Mutating a minibinder against a Methanospirillum transcriptional regulator

The starting design is a 78-residue minibinder that rests its first and third helices against a transcriptional regulator from Methanospirillum, or possibly one domain of it. All structures and binding effects here are computed, not measured, and may be mistaken.

Target sequence: MRKDDFLEIIHATADLNSQTVSLIRIMILWALNDVSPDGVTARHLKGALQVHEGSLYSNLDALERMGYIQSQMTRFESKEIKMYTITPAGLEEWKKLSRWFQMITRCHEDGQ

Starting design: SPLEPIKEFAKMLIEVVKDVSSGEDGKELVKALKKFIKEVEKAIKKGKEDSPQTIVKLLFKVYILFKKVLKFLKENEQ

In silico complex, binder last:
Amino acid sequence: MRKDDFLEIIHATADLNSQTVSLIRIMILWALNDVSPDGVTARHLKGALQVHEGSLYSNLDALERMGYIQSQMTRFESKEIKMYTITPAGLEEWKKLSRWFQMITRCHEDGQ
Amino acid sequence: SPLEPIKEFAKMLIEVVKDVSSGEDGKELVKALKKFIKEVEKAIKKGKEDSPQTIVKLLFKVYILFKKVLKFLKENEQ
């Protein structure tokens, strides 16, 4: 690894919000980025990520408190359902995480 | 495969730690990095190079280890 690349990785690492760097939180941000600007329910996230409900809700709440995701009540077939979407701040943080991942893997896919 | 670069990054971190100090904290950190490298090698042998869950898991682990290396470097700054 080149010396300049290592310094860039250090700076990129310091720029991340360390509280987003967990398996569950990264996977939540990734999933919500994939469907943005649409939203998903917690039930859909639970199935897609195969996580326990308590862990999922705890991490959703934390990301919402950070301002990276938001929830909205949506009416569907006479039932109110909570939908989660990624916010502009969350999209920006996901871009930092994604760039960091590319630096670590030294993604060799041209145009990536 | 993103797993080979992750392994090489961990190997470079071992060199960085050894260049700074060989104290007890440095030895424990090198041991953790070597264990992580074995985990990456196992994932490669099992053909899990394309598994997003495996990639994110290993990236998360190397992030944690890298943060420990940075803390170690700061603490060993004279």

From the first helix, the binder's Pro2, Pro5, Phe9, Met12 and Leu13 meet the target around Met1, Phe6, Ile9, Ile104 and Thr105. From the third, Pro52, Val56, Leu59, Phe60, Tyr63, Phe66 and Leu70 follow a largely nonpolar surface running from the target's Trp30 past Val21 to Ile10. Each step mutates the baseline, the best design so far, and is compared with it.

What does tyrosine in place of Ile64, in the binder's third helix, do? Predicted binding is weaker. Isoleucine has no steady target contact, whereas tyrosine touches the target's Val21 and hydrogen bonds to the backbone of Ser18 and Val21. Meanwhile, the binder's Val56 loses the target's Met27, so the new bonds may come at the cost of fit elsewhere. Ile64 stays.

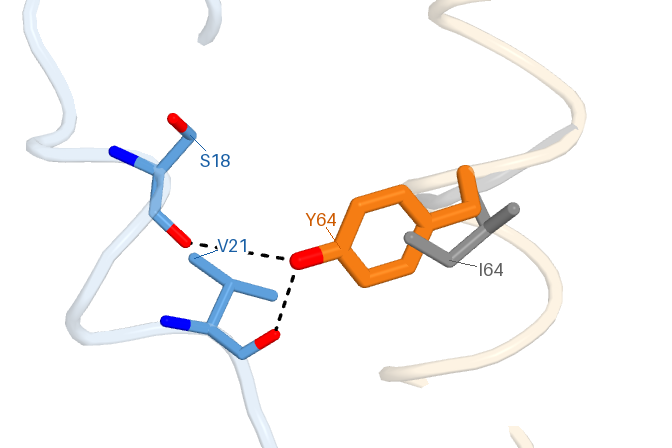
Tyrosine in place of Ile64 near the target's Ser18 and Val21, with the old side chain gray, the new one orange and target residues blue. In every panel, a dashed line is a polar contact in that particular model; a bond that most other predictions lack is treated as absent in the text.

How does the binder fare with tyrosine in place of Phe9 and valine in place of Leu70? Computed binding goes down sharply, and the pair is dropped. Phe9 lies against the target's Met1, Ile9 and Ile104, and Leu70 against Ile10, but the mutant cannot be placed reliably. A hydroxyl among nonpolar groups or a shortened side chain could be responsible; the step cannot separate them.

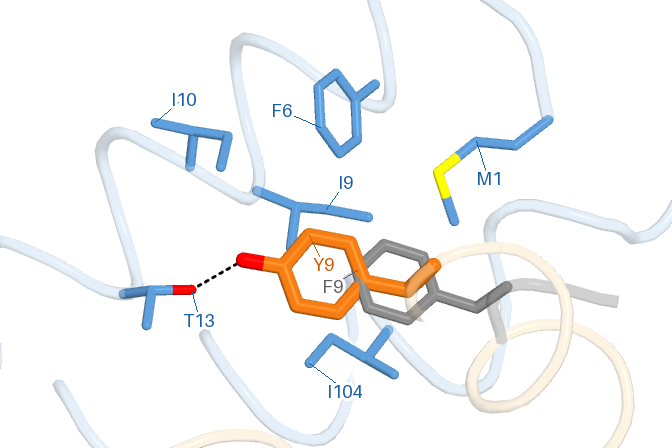
Tyrosine in place of Phe9, with the target's Met1, Phe6, Ile9, Ile10, Thr13 and Ile104.

What follows from serine in place of Met12 together with isoleucine in place of Leu70? The pair is computed to be favorable and enters the baseline. Serine keeps methionine's contact with the target's Met1 but gives up Phe6, while isoleucine touches Ile10 as leucine does. These contacts do not explain the gain, and neither mutation can be credited alone.

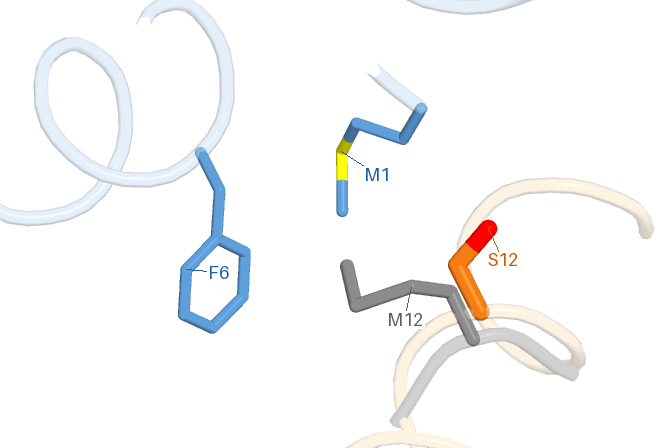
Serine in place of Met12, with the target's Met1 and Phe6.

What happens with isoleucine in place of Tyr63, in the third helix? The mutant is a far poorer predicted binder, so tyrosine stays. Its ring sits among the target's Thr13, Leu16, Ser18, Val21 and Trp100, and with isoleucine no dependable binding arrangement emerges. A short, branched side chain probably cannot fill the same space.

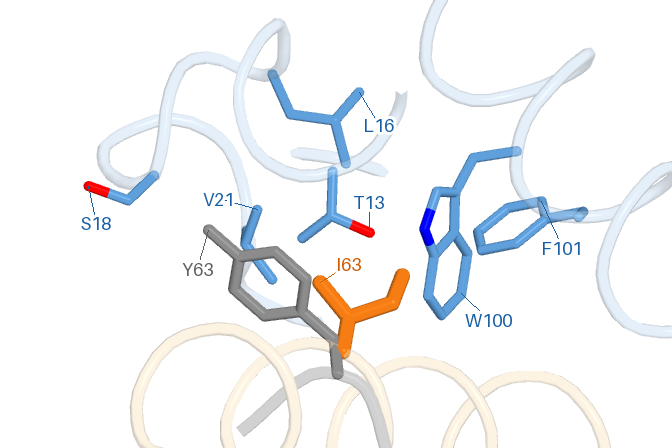
Isoleucine in place of Tyr63, with the target's Thr13, Leu16, Ser18, Val21, Trp100 and Phe101.

Does methionine in place of Leu73, late in the third helix, matter? Predicted binding is about the same, and leucine remains. Both side chains touch the target's Phe6, which suggests that either nonpolar shape can cover this ring.

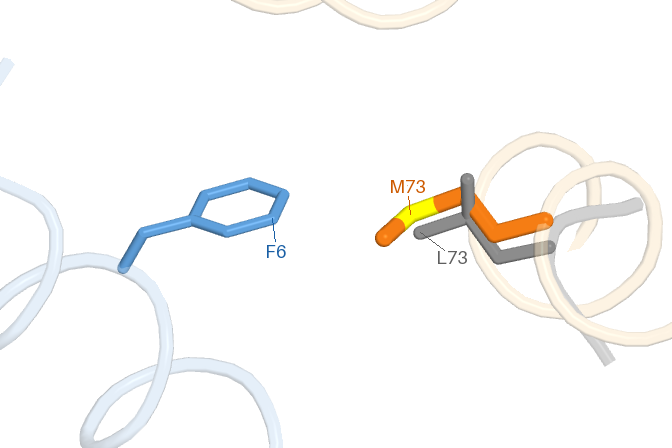
Methionine in place of Leu73, with the target's Phe6.

What about glycine in place of Pro5, in the first helix? Computed binding goes up, and glycine joins the baseline. Proline rests against the target's Thr105 and His108, while glycine only grazes these and the nearby Ile104 and Cys107. Removing the rigid ring may let the helix settle more comfortably, though the contacts alone do not show why.

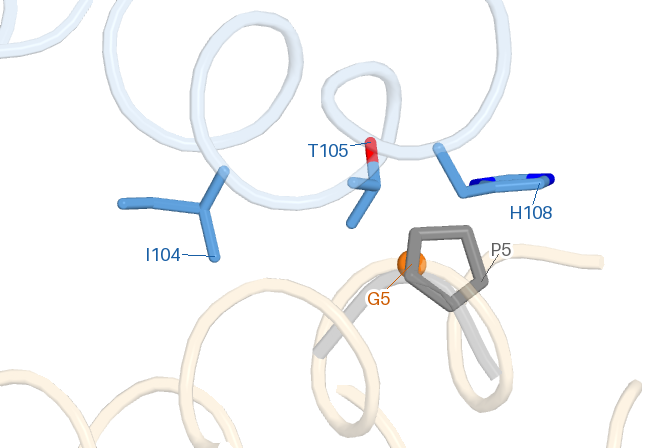
Glycine in place of Pro5, with the target's Ile104, Thr105 and His108.

How do asparagine in place of Tyr63 and glutamate in place of Lys67 work out? Together they are computed to be strongly unfavorable and are discarded. The model no longer finds a convincing complex. Lys67 only brushes the target's Thr13 and Ser18, so losing the well-surrounded tyrosine is the likelier cause, although the charge reversal may contribute.

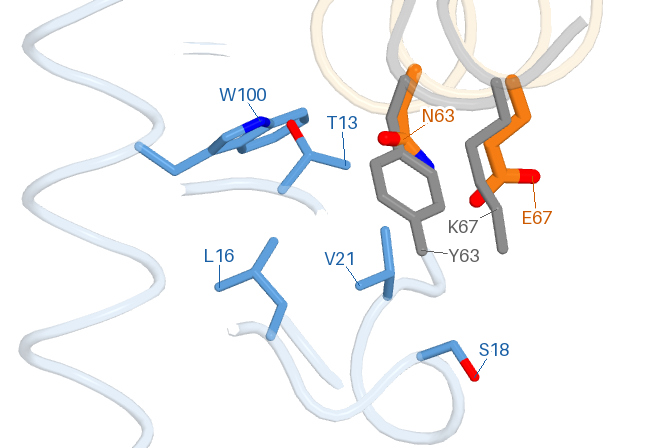
Asparagine in place of Tyr63 and glutamate in place of Lys67, with the target's Thr13, Leu16, Ser18, Val21 and Trp100.

What is the effect of lysine in place of Tyr63? Predicted binding is much weaker, and the binder's position is again uncertain. Lysine is long, but brings a charge and no flat face to the target's Leu16, Val21 and Trp100. With nonpolar, polar and charged replacements all faring badly, the site seems to need the ring's size and shape. Tyrosine is retained.

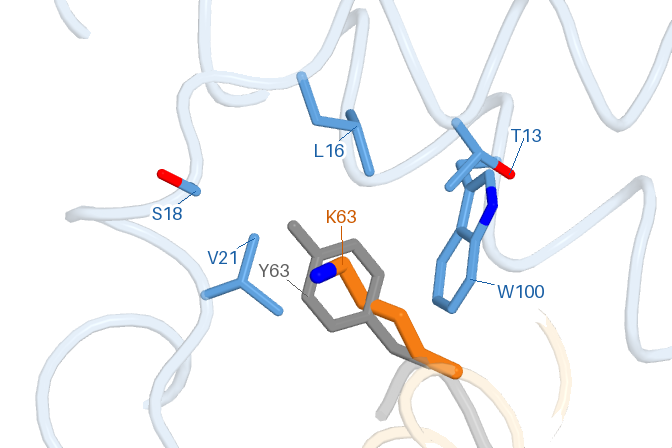
Lysine in place of Tyr63, with the target's Thr13, Leu16, Ser18, Val21 and Trp100.

Where does phenylalanine in place of Lys57, in the third helix, lead? Computed binding hardly moves, so lysine stays. Either residue touches the target's Leu23. Lysine's hydrocarbon stem may already supply what that contact needs.

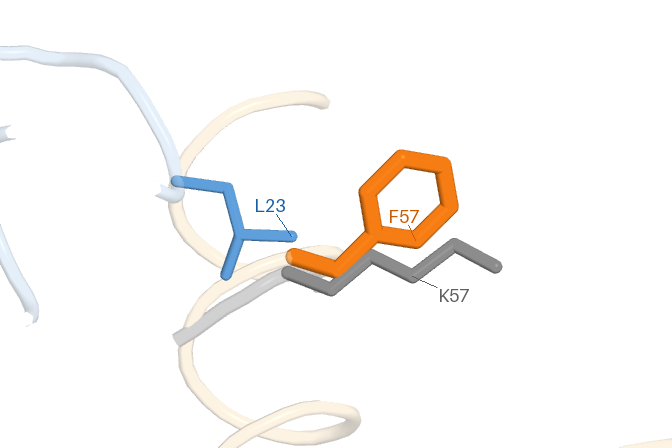
Phenylalanine in place of Lys57, with the target's Leu23.

What comes of tryptophan in place of Leu59 with leucine in place of Phe66? The result is a poorer predicted binder and is set aside. Like Leu59, tryptophan touches the target's Trp100 and Phe101, but it trades Ile104 for Ile26, Trp94 and Leu97. Leucine at 66 keeps the target's Phe6 and Thr13 and gains Trp100, but loses Ile9 and Ile10.

Elsewhere, the binder's Pro2, Ile6 and Ile55 pick up the target's Phe101, while Pro2 loses Thr105 and Phe9 loses Cys107. The interface appears to shift into a less suitable fit, for which either mutation could be responsible.

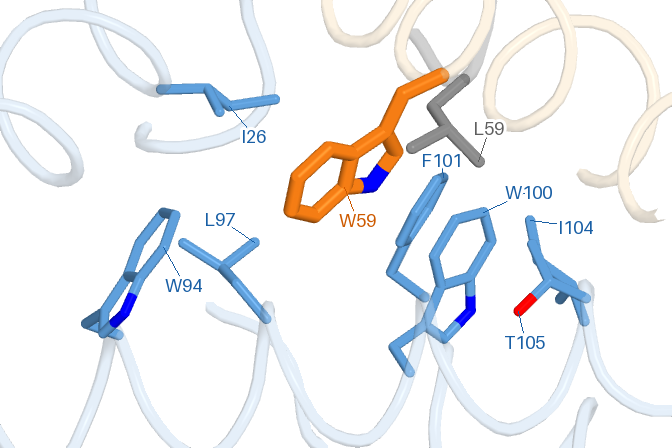
Tryptophan in place of Leu59, with the target's Ile26, Trp94, Leu97, Trp100, Phe101, Ile104 and Thr105.

How does methionine in place of Glu8, in the first helix, compare? The mutation is computed to be neutral and is not kept. Glutamate lies against the target's His108, whereas methionine just skims Cys107, suggesting that the histidine contact contributes little.

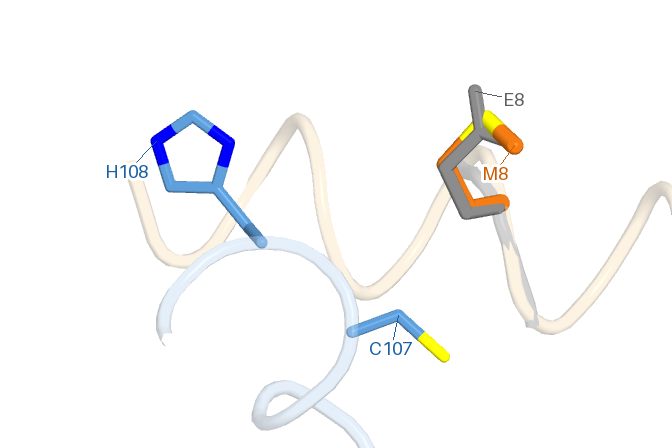
Methionine in place of Glu8, with the target's Cys107 and His108.

What does glutamate in place of Pro2, at the start of the first helix, bring? Predicted binding is essentially unchanged, and proline remains. Both meet the target's Thr105, and a charge is probably tolerated because water can reach this end of the helix.

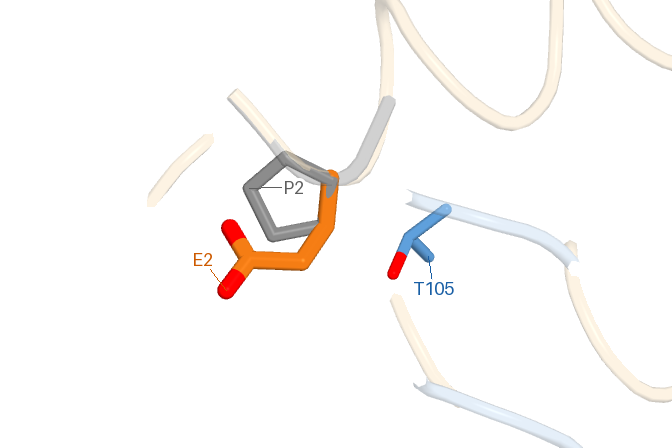
Glutamate in place of Pro2, with the target's Thr105.

What happens with valine in place of Phe60, in the third helix? Predicted binding is stronger, and valine is carried forward. It touches the same target loop residues as phenylalanine, Val21 and Ser22. A compact nonpolar group may fit against this loop with less crowding than a ring.

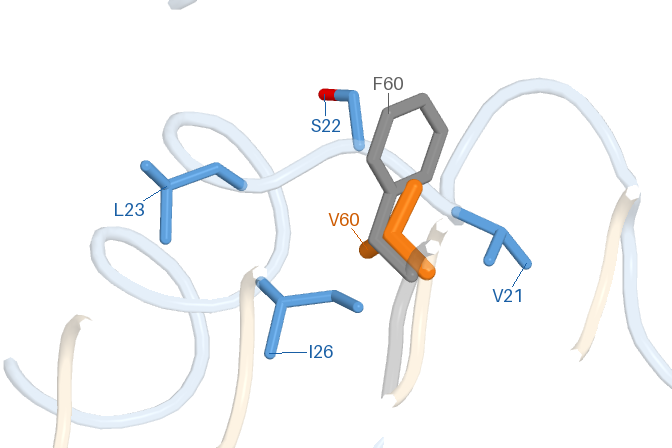
Valine in place of Phe60, with the target's Val21, Ser22, Leu23 and Ile26.

Does asparagine in place of Glu8 make a difference? Computed binding stays about level, so glutamate remains. Asparagine keeps the target's His108, adds Cys107 and Glu109, and hydrogen bonds to the Cys107 backbone. At this apparently exposed edge, such a bond may merely replace one with water.

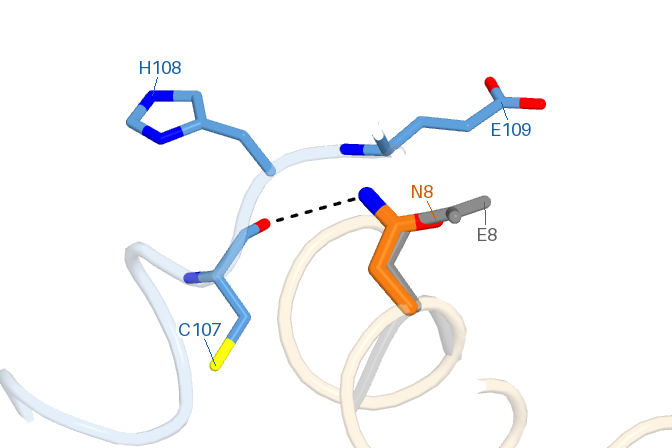
Asparagine in place of Glu8, with the target's Cys107, His108 and Glu109.

How does the design respond to arginine in place of Val60 and tyrosine in place of Phe66? Computed binding goes down steeply, and neither is kept. No trustworthy placement on the target is found. Arginine would bring bulk and charge to the target's Val21 and Ser22, and tyrosine a hydroxyl to the mostly nonpolar patch of Phe6, Ile9, Ile10 and Thr13. Either or both could be the cause.

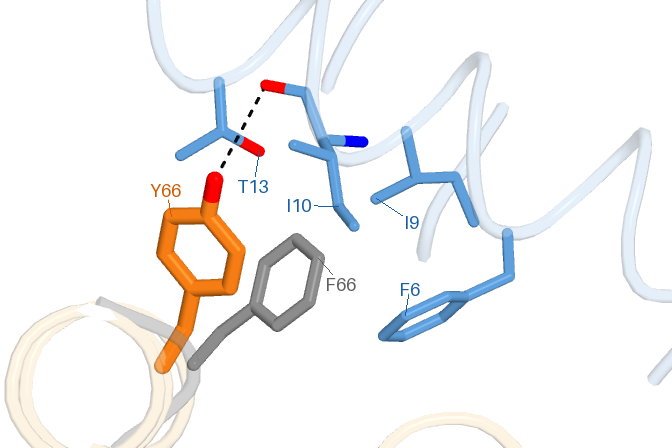
Tyrosine in place of Phe66, with the target's Phe6, Ile9, Ile10 and Thr13.

What about alanine in place of Pro2? The mutant is a comparable predicted binder, and the baseline stands. Alanine touches the target's Thr105 just as proline and glutamate do, so this contact seems to ask little of the side chain.

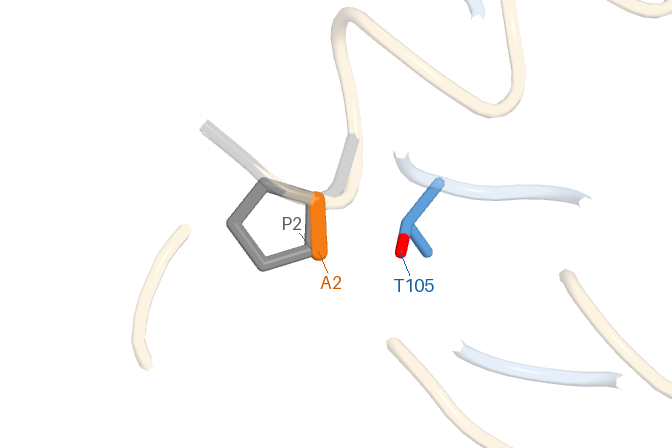
Alanine in place of Pro2, with the target's Thr105.

What is the effect of glutamine in place of Pro52, early in the third helix? Predicted binding is much the same, and proline stays. Both rest against the target's Trp30, whose broad ring can presumably accept either proline's ring or glutamine's stem.

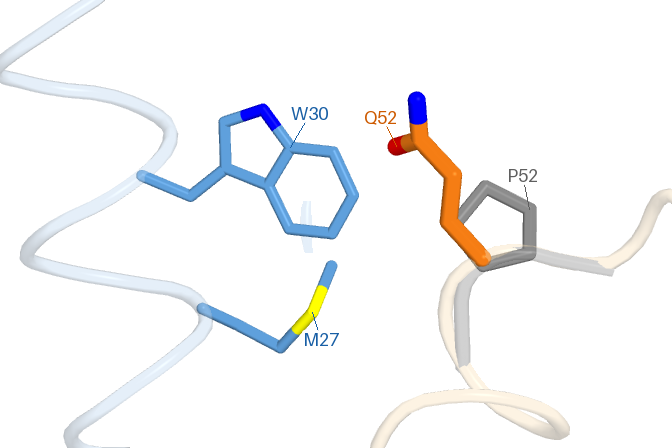
Glutamine in place of Pro52, with the target's Met27 and Trp30.

The best design overall carries glycine in place of Pro5, serine in place of Met12, valine in place of Phe60 and isoleucine in place of Leu70. It is a far better predicted binder than the start, and its interface is modelled with confidence.

Final design: SPLEGIKEFAKSLIEVVKDVSSGEDGKELVKALKKFIKEVEKAIKKGKEDSPQTIVKLLVKVYILFKKVIKFLKENEQ

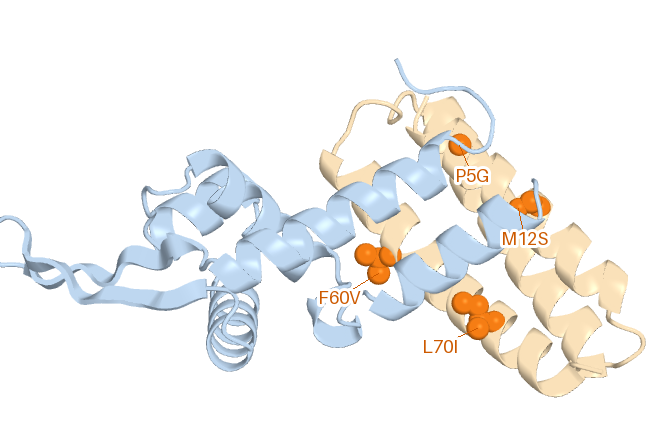
The whole final complex, with the target pale blue, the binder pale orange and side chains that differ from the start as orange spheres.

For this target, the predictions favor a largely nonpolar interface built around the binder's Tyr63, whose ring sits among the target's Leu16, Val21 and Trp100. Around it, they favor keeping Phe9 against the target's Met1, Ile9 and Ile104, Leu59 against Trp100 and Phe101, and Phe66 against Phe6, Ile9 and Ile10, though these positions were changed only in pairs. The binder's Val56, never mutated, covers the target's Leu23, Ile26, Met27 and Trp30. Small residues are preferred at binder positions 5 and 60, glycine and valine respectively, as is serine at 12 combined with isoleucine at 70. Positions 2, 8, 52, 57 and 73 tolerate the alternatives tried.

The predictions argue against losing the ring at 63 or putting tyrosine at 64 and, less certainly, against hydroxyls at 9 and 66, tryptophan at 59 and arginine at 60. Extra contacts or hydrogen bonds are not enough by themselves to strengthen predicted binding.